A phenylalanine on a loop is the most distinctive residue of this site on LolB, the outer-membrane lipoprotein of a gammaproteobacterium. It sits beside a run of strands rich in arginine and lysine, with an acidic loop nearby. The minibinder is 76 residues long and meets this surface with an N-terminal loop and two helices. Nothing here comes from a binding experiment: the structures and outcomes are all computed predictions.

Target sequence: MKRLAPLCLGGATMVLNACSAFSPTALQTPSPHIAQLWQEQQQFVHEHPQWTLQARITAHSEDDGWNGKLYWRQQRDGYQLRLTAPFGQGGLQLDGGLRHVVMRTSDGRSFEAPDAEALLSQHMGWELPLDNLRYWVRGVPAPGDDAPQLSLDDSGRISRLSQGDWQIDYPAYRKVKGKKLLPRKVFLENDDFSVRLVIDRWQLAHSNGD

Starting binder: QFFFFRFSKGSEGREELLELFREYFLKEFEKYWEKFINALDNSDDDDDDDVFEAYDDFIDMIDLMFYIYFKFFAED

Backbone model:
Amino acid sequence: MKRLAPLCLGGATMVLNACSAFSPTALQTPSPHIAQLWQEQQQFVHEHPQWTLQARITAHSEDDGWNGKLYWRQQRDGYQLRLTAPFGQGGLQLDGGLRHVVMRTSDGRSFEAPDAEALLSQHMGWELPLDNLRYWVRGVPAPGDDAPQLSLDDSGRISRLSQGDWQIDYPAYRKVKGKKLLPRKVFLENDDFSVRLVIDRWQLAHSNGD
Amino acid sequence: QFFFFRFSKGSEGREELLELFREYFLKEFEKYWEKFINALDNSDDDDDDDVFEAYDDFIDMIDLMFYIYFKFFAED
């Protein structure tokens, strides 16, 4: 095979000492087998649009950090997301639907907005794109205008994803149904903010309308 | 303000927050260790997947606690 020589000699040679993030040719076409496994994985995720996860979450900026538990239930017509601190030290719950979200805090206050990102930004200082995160936690790119760049592992699952301003790493997966796996660790970051999810449990709804 | 277990570098009360973190770490350690030991006690010799997953969950707890500690509590 002589594909390596023209591309390596065509200028990429001067960047061989660069990290993998600078190597545009590192996004190689996967083998036909890996590509088929990836298609099957995406179909599995698509067939289960309703799910629940329970996770440990750490979020931080340069000087501030937060840690707690995350419960997230996603249904066709809405979602519930609950963040709780250790030792019963408080929390919040988001209840979302079409273009309407209510945040309730443990001190009894309620806030409303068209989307959850606004509430998380205003009340937590989190610049976290929740609309994209519901795809990223399941190990697939979000839809929309930001073209994803991804690397696949030998089982046809994402190991690393770049989309928009975010880098997402998937260091581990766990069994969820038969031989199918979903992410166990999801590490997200951009220039200003980082989130680490360690997902302890997935629950998937039955695909026939449960 | 909403309350997660919040960490701030250089904040007043850092030593008190470190003690809360130590209590949290010990409680999470006990929780995930007990889950692992229970998985060991209940395992079938033919299928150890639940045991390996419980062990991985325990190790993930340790890794997360060290990440928090080095990010917010370790001295430079």
């Amino acid at each position: 095979m002589k594909r390596l020589a023209p591309l390596c000699l065509g200028g990429a040679t001067m960047v061989l000492n660069a990290c993998s993030a600078f190597s545009p040719t590192a996004l190689q076409t996967p083998s036909p087998h890996i590509a088929q496994l990836w298609q099957e994985q995406q179909q599995f995720v698509h067939e289960h649009p309703q799910w629940t996860l329970q996770a440990r979450i750490t979020a931080h900026s340069e000087d501030d950090g937060w840690n707690g538990k995350l419960y997230w239930r996603q249904q066709r017509d809405g979602y519930q997301l609950r963040l709780t601190a250790p030792f019963g030290q408080g929390g919040l719950q988001l209840d979302g639907g079409l273009r309407h979200v209510v945040m309730r805090t443990s001190d009894g206050r309620s806030f409303e907005a068209p989307d959850a990102e606004a509430l998380l930004s205003q009340h937590m200082g989190w610049e976290l794109p929740l609309d994209n995160l519901r795809y990223w936690v399941r190990g697939v790119p979000a839809p929309g205008d930001d073209a994803p760049q991804l690397s696949l592992d030998d089982s046809g699952r994402i190991s690393r994803l770049s989309q928009g301003d975010w880098q997402i790493d998937y260091p581990a997966y766990r069994k969820v149904k038969g031989k199918k796996l979903l992410p166990r660790k999801v590490f997200l970051e951009n220039d200003d903010f980082s989130v680490r999810l360690v997902i302890d449990r997935w629950q998937l709804a039955h695909s026939n309308g449960d | 303000q909403f309350f997660f277990f919040r960490f701030s570098k250089g904040s007043e009360g850092r030593e008190e927050l470190l003690e809360l973190f130590r209590e949290y770490f010990l409680k999470e350690f006990e929780k995930y260790w007990e889950k692992f030991i229970n998985a060991l006690d209940n395992s079938d010799d033919d299928d150890d997947d639940d045991v390996f997953e419980a062990y991985d969950d325990f190790i993930d707890m340790i890794d997360l606690m060290f990440y928090i500690y080095f990010k917010f509590f370790a001295e430079d």

Every mutation is in the binder. Each step is made on the baseline, meaning the best design so far, and is compared with it.

## Step 1: position 2

Leucine in place of Phe2 leaves predicted affinity about the same. Near the tip of the binder's loop, the phenylalanine rests against target Thr105, whereas the leucine only grazes target Gly91. That aromatic contact seems to contribute little. The starting design remains the baseline.

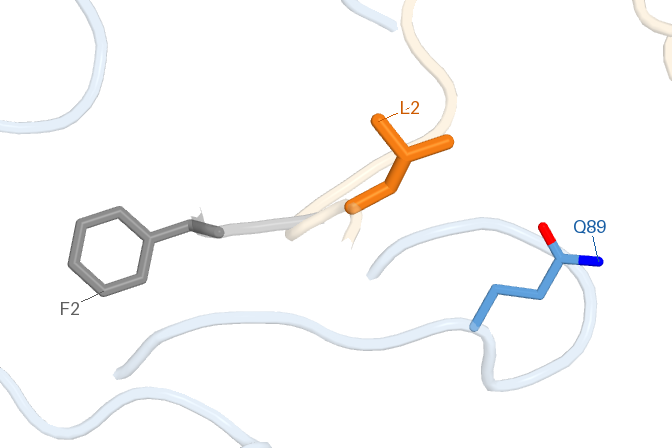
Leucine in place of Phe2 near target Gln89, with the old binder laid onto the new pose and the old side chain gray, the new one orange and target residues blue. Each close-up shows one of several predicted models, with close polar atoms joined by dashes; the text counts only contacts that most of the models share.

## Step 2: positions 4 and 32

With glutamate in place of Phe4 and lysine in place of Tyr32, predicted affinity decreases sharply. In the baseline, Phe4 lies in a largely hydrophobic patch that includes target Trp66, Leu83, Met124 and Trp126. Tyr32, on the first helix, hydrogen-bonds to target Arg56 and Asp200. The variant cannot be placed reliably on the target, and either new charge could be responsible.

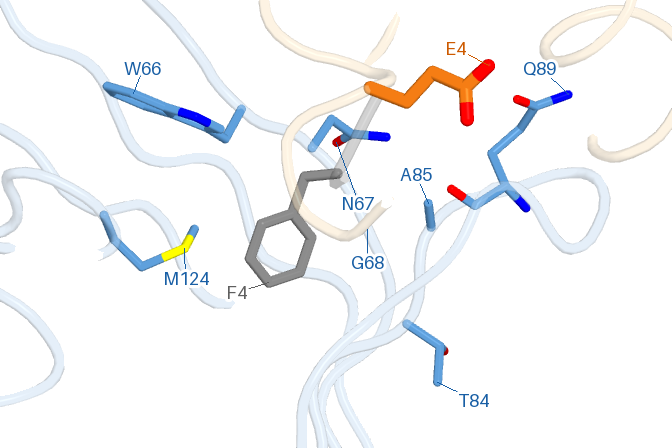
Glutamate in place of Phe4, laid onto the earlier pose, with target Trp66, Asn67 and Met124 among the residues drawn.

## Step 3: position 57

Asparagine in place of Asp57 scores far above the baseline. On the second helix, the aspartate forms a salt bridge with target Arg174 but also sits close to the negative charge of target Asp200. The neutral amide still hydrogen-bonds to Arg174, and it now lies against Asp200 and hydrogen-bonds to that residue's backbone. Trading repulsion for a well-placed bond probably explains the gain.

The first helix adjusts too: binder Tyr24 switches its hydrogen bond from target Asn67 to Arg56, and binder Glu28 gains a salt bridge to that arginine. Asn57 is carried forward.

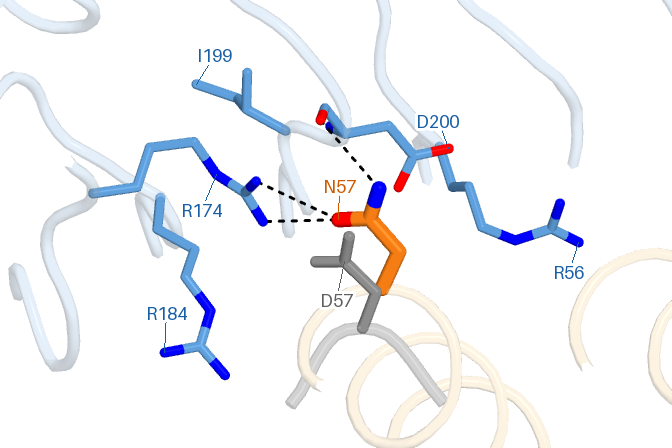
Asparagine in place of Asp57, with target Arg56, Arg174, Arg184, Ile199 and Asp200.

## Step 4: positions 29 and 71

Serine in place of Phe29, together with arginine in place of Lys71, is computed to be strongly unfavorable. Lys71 leans on target His60, while Phe29 has no consistent contact with the target. The variant has no trustworthy bound position. Phe29 may support the binder's own fold, but this pair cannot separate that from an effect of the arginine.

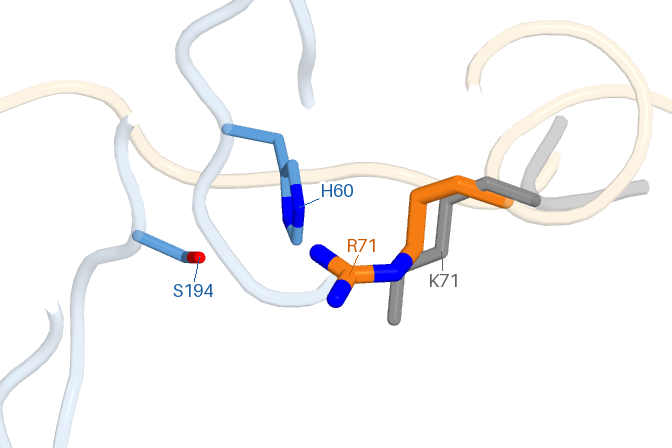
Arginine in place of Lys71, laid onto the earlier pose near target His60 and Ser194.

## Step 5: positions 3 and 7

Predicted affinity decreases with tyrosine in place of Phe3 and asparagine in place of Phe7. Phe3 sits against target Leu83, Gly90 and Gly91, while Phe7 touches target Asn67 and pairs its backbone with target Gly65. In the variant the binder shifts, Tyr3 ends up at target Asp64, and Asn7 has no lasting partner. Binder Phe4 and Phe5 also leave target Trp66 and Pro86, respectively, so the more polar loop appears to seat less well.

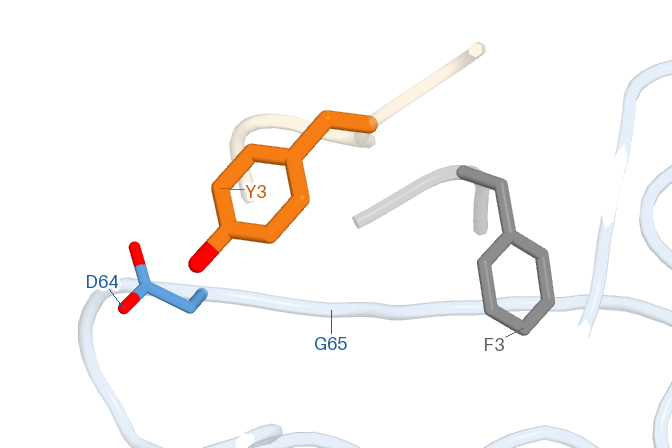
Tyrosine in place of Phe3 near target Asp64 and Gly65, with the old binder laid onto the new pose.

## Step 6: positions 2 and 4

The design with leucine in place of Phe2 and lysine in place of Phe4 scores above the baseline. Leu2 keeps the contact with target Thr105 and adds Gly91 and Leu92. Lys4 gives up the phenylalanine's place against target Trp66 and Met124 and only brushes Gln89. On the second helix, binder Leu64 gains contact with target Thr58.

Leucine alone made no difference on the starting design, which hints that the lysine or the combination matters, though lysine is never tried alone. Both mutations join the baseline.

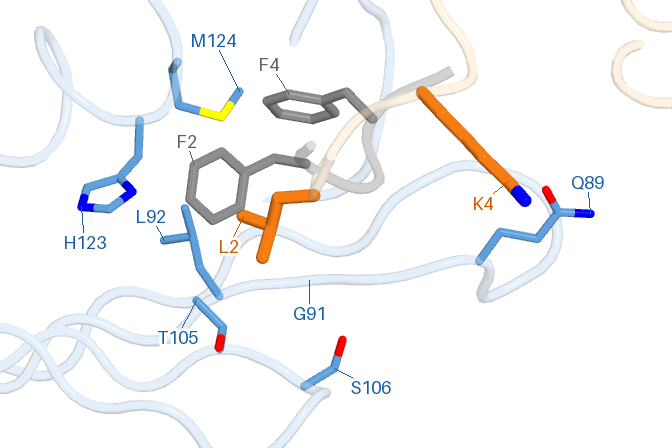
Leucine in place of Phe2 and lysine in place of Phe4, with target Gln89, Gly91, Leu92, Thr105 and Met124 among the residues drawn.

## Step 7: position 24

Alanine in place of Tyr24 is computed to be unfavorable. The tyrosine lies against target Pro86 and Phe87 and, in this baseline, hydrogen-bonds to target Arg56 and Asn67. Alanine retains only the Phe87 contact. A methyl group presumably cannot bridge the hydrophobic loop and the polar strands as a ring with a hydroxyl can.

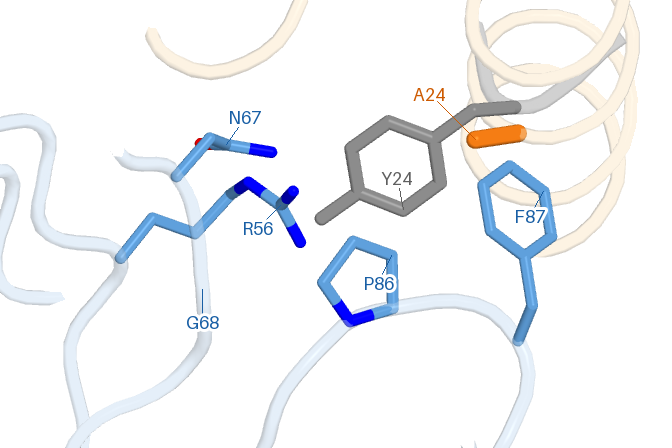
Alanine in place of Tyr24, with target Arg56, Asn67, Gly68, Pro86 and Phe87.

## Step 8: position 5

Tyrosine in place of Phe5 scores roughly level with the baseline. The phenylalanine contacts target Pro86 and Phe87, while the tyrosine just skims target Gly65 and Trp66. The contacts do not explain why this costs so little. Phe5 stays.

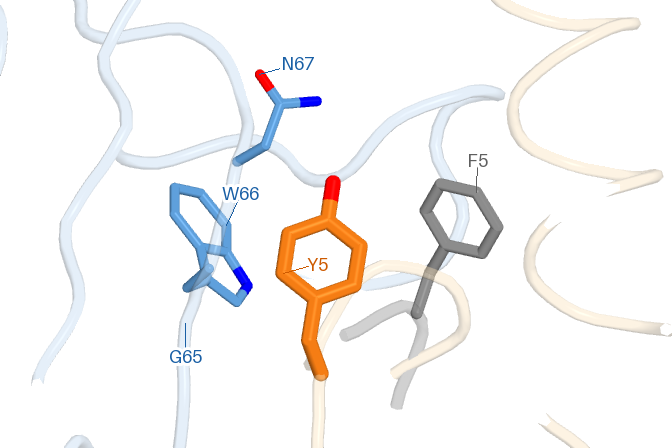
Tyrosine in place of Phe5 near target Gly65, Trp66 and Asn67, with the old binder laid onto the new pose.

## Step 9: positions 5 and 8

With aspartate in place of both Phe5 and Ser8, the design scores below the baseline. Phe5's contacts with target Pro86 and Phe87 disappear, as does Ser8's hydrogen bond to target Asp64, and neither aspartate finds a stable partner. The target's acidic loop may repel the added charge, though the two mutations cannot be judged separately.

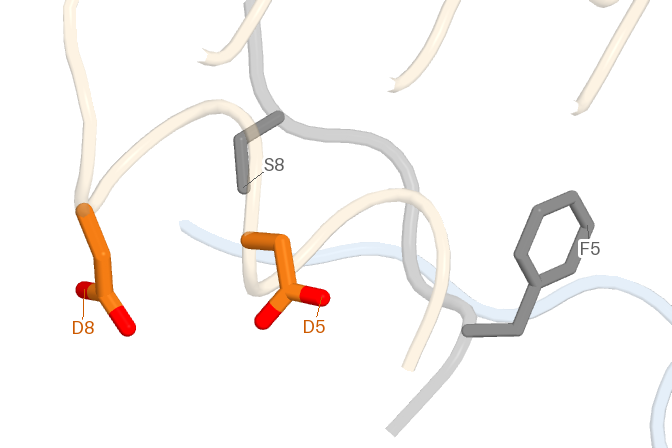
Aspartate in place of Phe5 and Ser8, with the old binder laid onto the new pose and no target residue close enough to draw.

## Step 10: positions 7 and 56

Isoleucine in place of Phe7 plus serine in place of Asp56 brings a large decrease in predicted affinity. Phe7 covers target Gly65, Trp66 and Asn67, and binder Asp56 forms a salt bridge with target Arg184. No dependable complex emerges for the variant. Losing the flat ring, the charge pair or both could account for that.

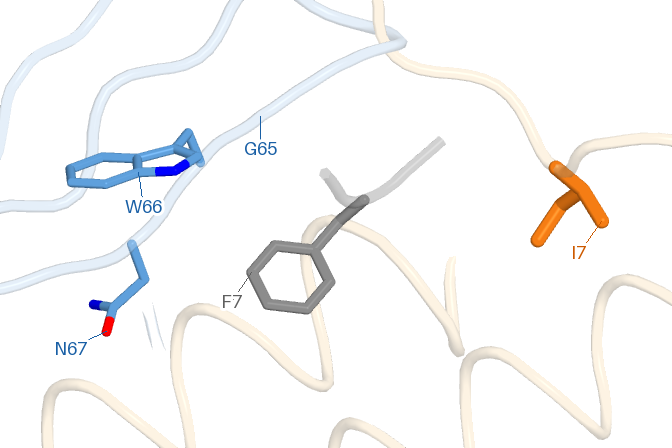
Isoleucine in place of Phe7, laid onto the earlier pose beside target Gly65, Trp66 and Asn67.

## Step 11: position 27

For phenylalanine in place of Lys27, predicted affinity decreases. Both side chains touch target Phe87, so the new ring gains no extra partner. Meanwhile binder Met61 and Leu64 come away from target Arg56, and Leu64 also leaves target Thr58. The bulkier residue may nudge the helices out of their seat.

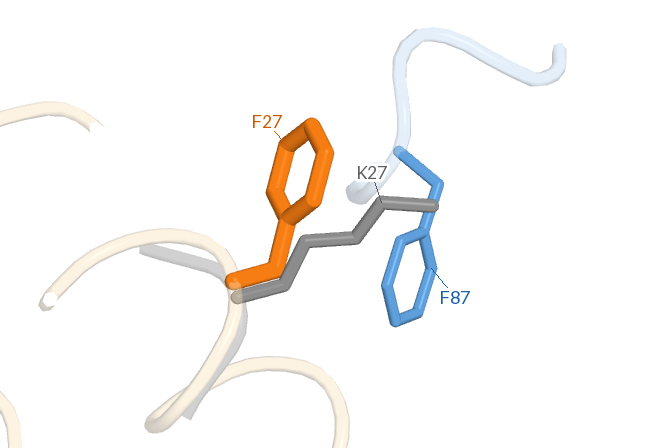
Phenylalanine in place of Lys27 next to target Phe87.

## Step 12: positions 49 and 71

Alanine in place of Asp49 with arginine in place of Lys71 is computed to be about neutral. The salt bridge from Asp49 to target Lys175 goes, as does the one from binder Glu53 to target Arg174. Arg71 stays on target His60 and adds hydrogen bonds to the backbone of target Ser61 and Glu62. Gains and losses may cancel, and neither mutation is kept. Since arginine is tolerated here, the serine at position 29 becomes the likelier cause of the drop in step 4.

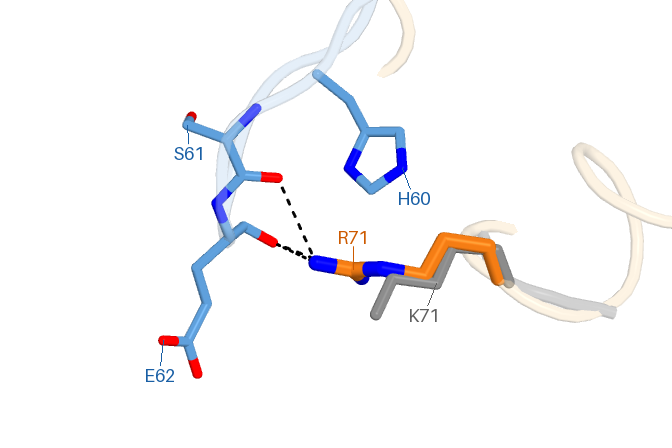
Arginine in place of Lys71, with target His60, Ser61 and Glu62.

## Step 13: position 28

Lysine in place of Glu28 scores far below the baseline. The glutamate forms salt bridges with target Arg56 and Lys69, and reversing its charge leaves no convincing bound arrangement. The likely reason is that a positive side chain now faces positive partners, with binder Lys31 already close to the same target lysine.

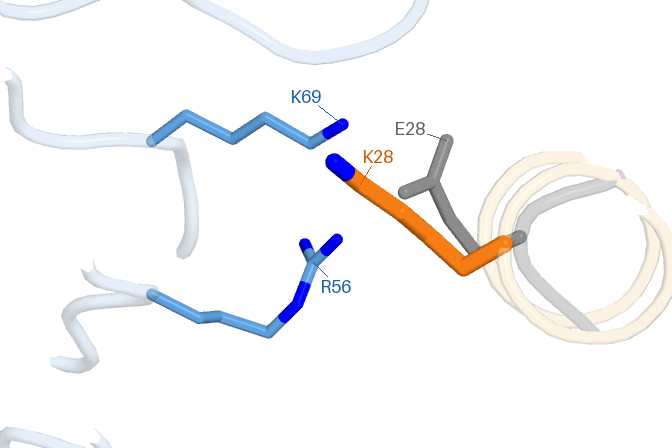
Lysine in place of Glu28, laid onto the earlier pose near target Arg56 and Lys69.

## Step 14: positions 8 and 71

Predicted affinity decreases steeply with tyrosine in place of Ser8 and serine in place of Lys71. Tyr8 rests against target Asp64 without the serine's hydrogen bond, and the short Ser71 hardly reaches target His60. Binder Met61 and Leu64 also lose their hold on target Arg56 and Thr58, respectively. Both mutations plausibly loosen the grip around the acidic loop, in unknown proportions.

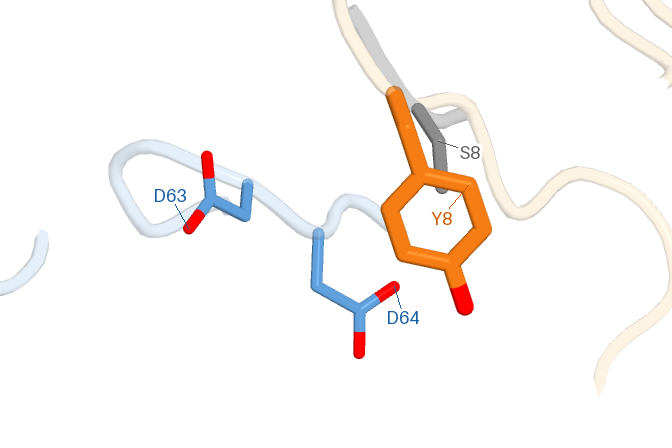
Tyrosine in place of Ser8 beside target Asp63 and Asp64.

## Step 15: positions 7 and 24

The pairing of lysine in place of Phe7 and serine in place of Tyr24 is computed to be highly unfavorable. Lys7 bonds through its backbone to target Asp63 instead of Gly65, and binder Phe3 pairs with target Asn67, which suggests the loop has slipped along the strand. Ser24 still touches target Pro86 and Phe87 but lacks the tyrosine's hydrogen bonds. Binder Tyr32 and Asn57 also lose their bonds to target Arg56 and Asp200, respectively, so the disturbance reaches both helices.

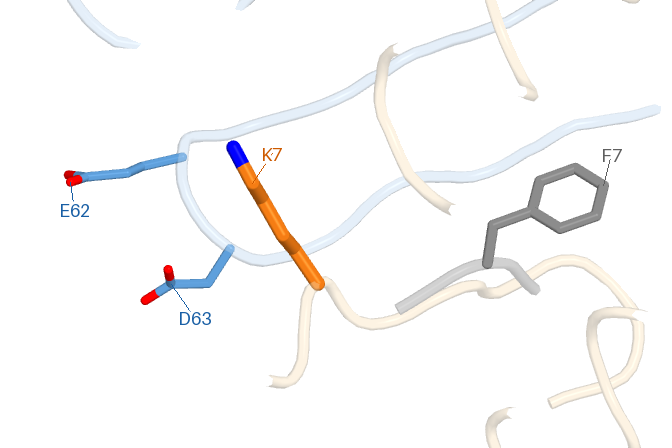
Lysine in place of Phe7 near target Glu62 and Asp63, with the old binder laid onto the new pose.

## Step 16: position 32

Phenylalanine in place of Tyr32 scores well below the baseline, a large loss. Only a hydroxyl is removed, but it is the group that hydrogen-bonds to target Arg56 and Asp200. The bare ring merely leans on Arg56, and binder Tyr24 loses its own bond to that arginine. The hydroxyl appears to organize this polar cluster, which may also bear on step 2.

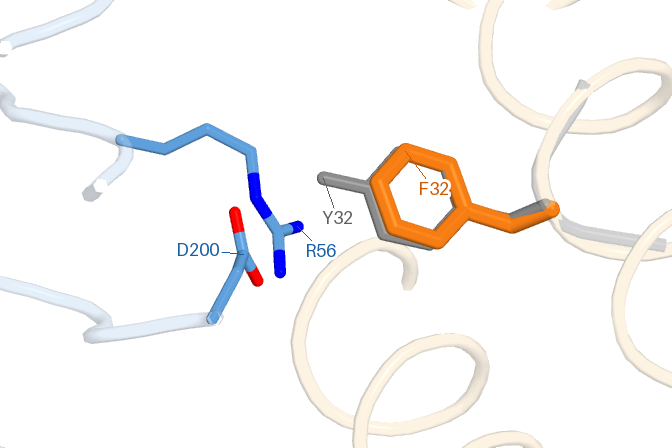
Phenylalanine in place of Tyr32 near target Arg56 and Asp200, with the old binder laid onto the new pose.

## Step 17: position 57

With threonine in place of Asn57, predicted affinity decreases greatly. Threonine still hydrogen-bonds to target Arg174, and its backbone bonds to target Arg56, but it no longer engages target Asp200. Binder Tyr24 and Glu28 lose their links to Arg56 as well. Being neutral is apparently not enough here: the amide's reach to the Asp200 backbone seems to matter.

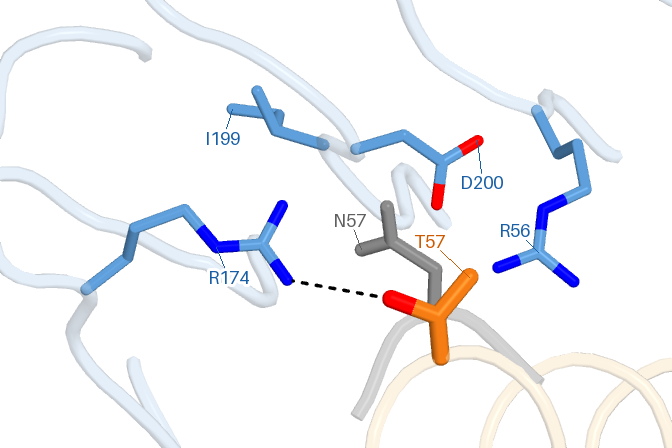
Threonine in place of Asn57, with target Arg56, Arg174, Ile199 and Asp200.

## Step 18: positions 32 and 72

Aspartate in place of Tyr32, combined with alanine in place of Phe72, is computed to be very unfavorable. The mutations remove the tyrosine that links target Arg56 and Asp200 and the ring that covers target His60, Asp64 and Gly65. The variant's placement is too uncertain to read contacts from. Step 16 suggests that losing Tyr32 could suffice, so Phe72's share remains unknown.

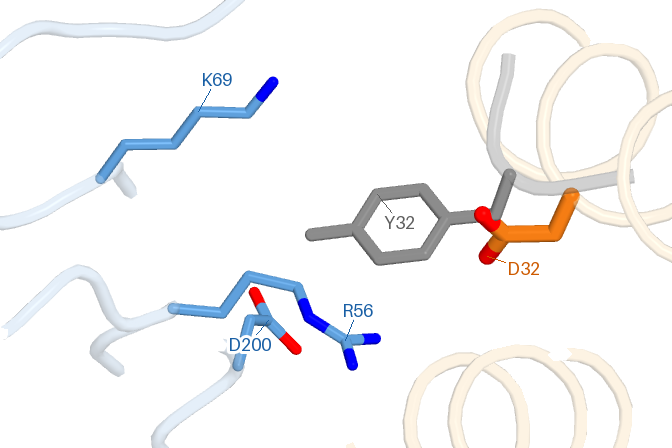
Aspartate in place of Tyr32, laid onto the earlier pose near target Arg56, Lys69 and Asp200.

## The resulting design

The best design is the one from step 6, with leucine in place of Phe2, lysine in place of Phe4 and asparagine in place of Asp57. It scores far above the starting binder, and its interface is predicted with confidence.

Final binder: QLFKFRFSKGSEGREELLELFREYFLKEFEKYWEKFINALDNSDDDDDDDVFEAYDNFIDMIDLMFYIYFKFFAED

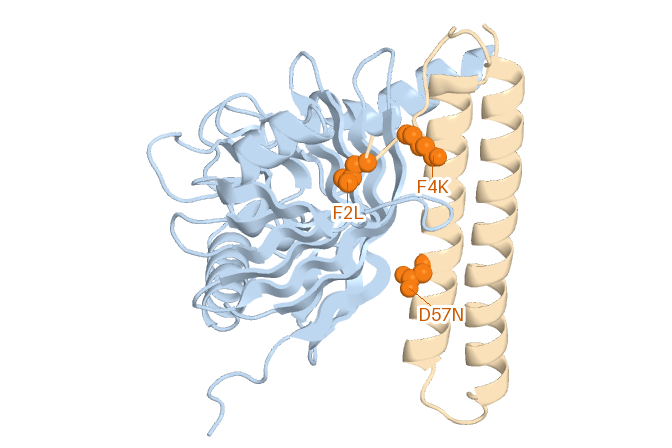
The whole final complex, with the target pale blue, the binder pale orange and the side chains that differ from the start as orange spheres.

## What this target wants

Above all, the predictions favor precise polar partners around target Arg56 and Asp200. That means a tyrosine hydroxyl at binder position 32, an asparagine amide at 57 that also reaches target Arg174, and an acid at 28 facing target Arg56 and Lys69. Tyrosine at 24 ties this cluster to the target's Pro86 and Phe87.

The modelled interface also uses nonpolar Met61 and Leu64 on the binder against target Arg56, and binder Asp56, Asp60 and Asp63 against target Arg184 and Lys185, though none is tested alone. Paired mutations tentatively favor keeping the binder's Phe7, Ser8 and Phe29, and a long basic side chain at 71. Positions 2 and 4 do better as leucine and lysine together than as phenylalanines, and position 5 accepts tyrosine.

The computed results argue against a positive charge at 28, aspartate or threonine at 57, phenylalanine at 27 or 32, a small residue at 24, and extra acids in the binder's loop.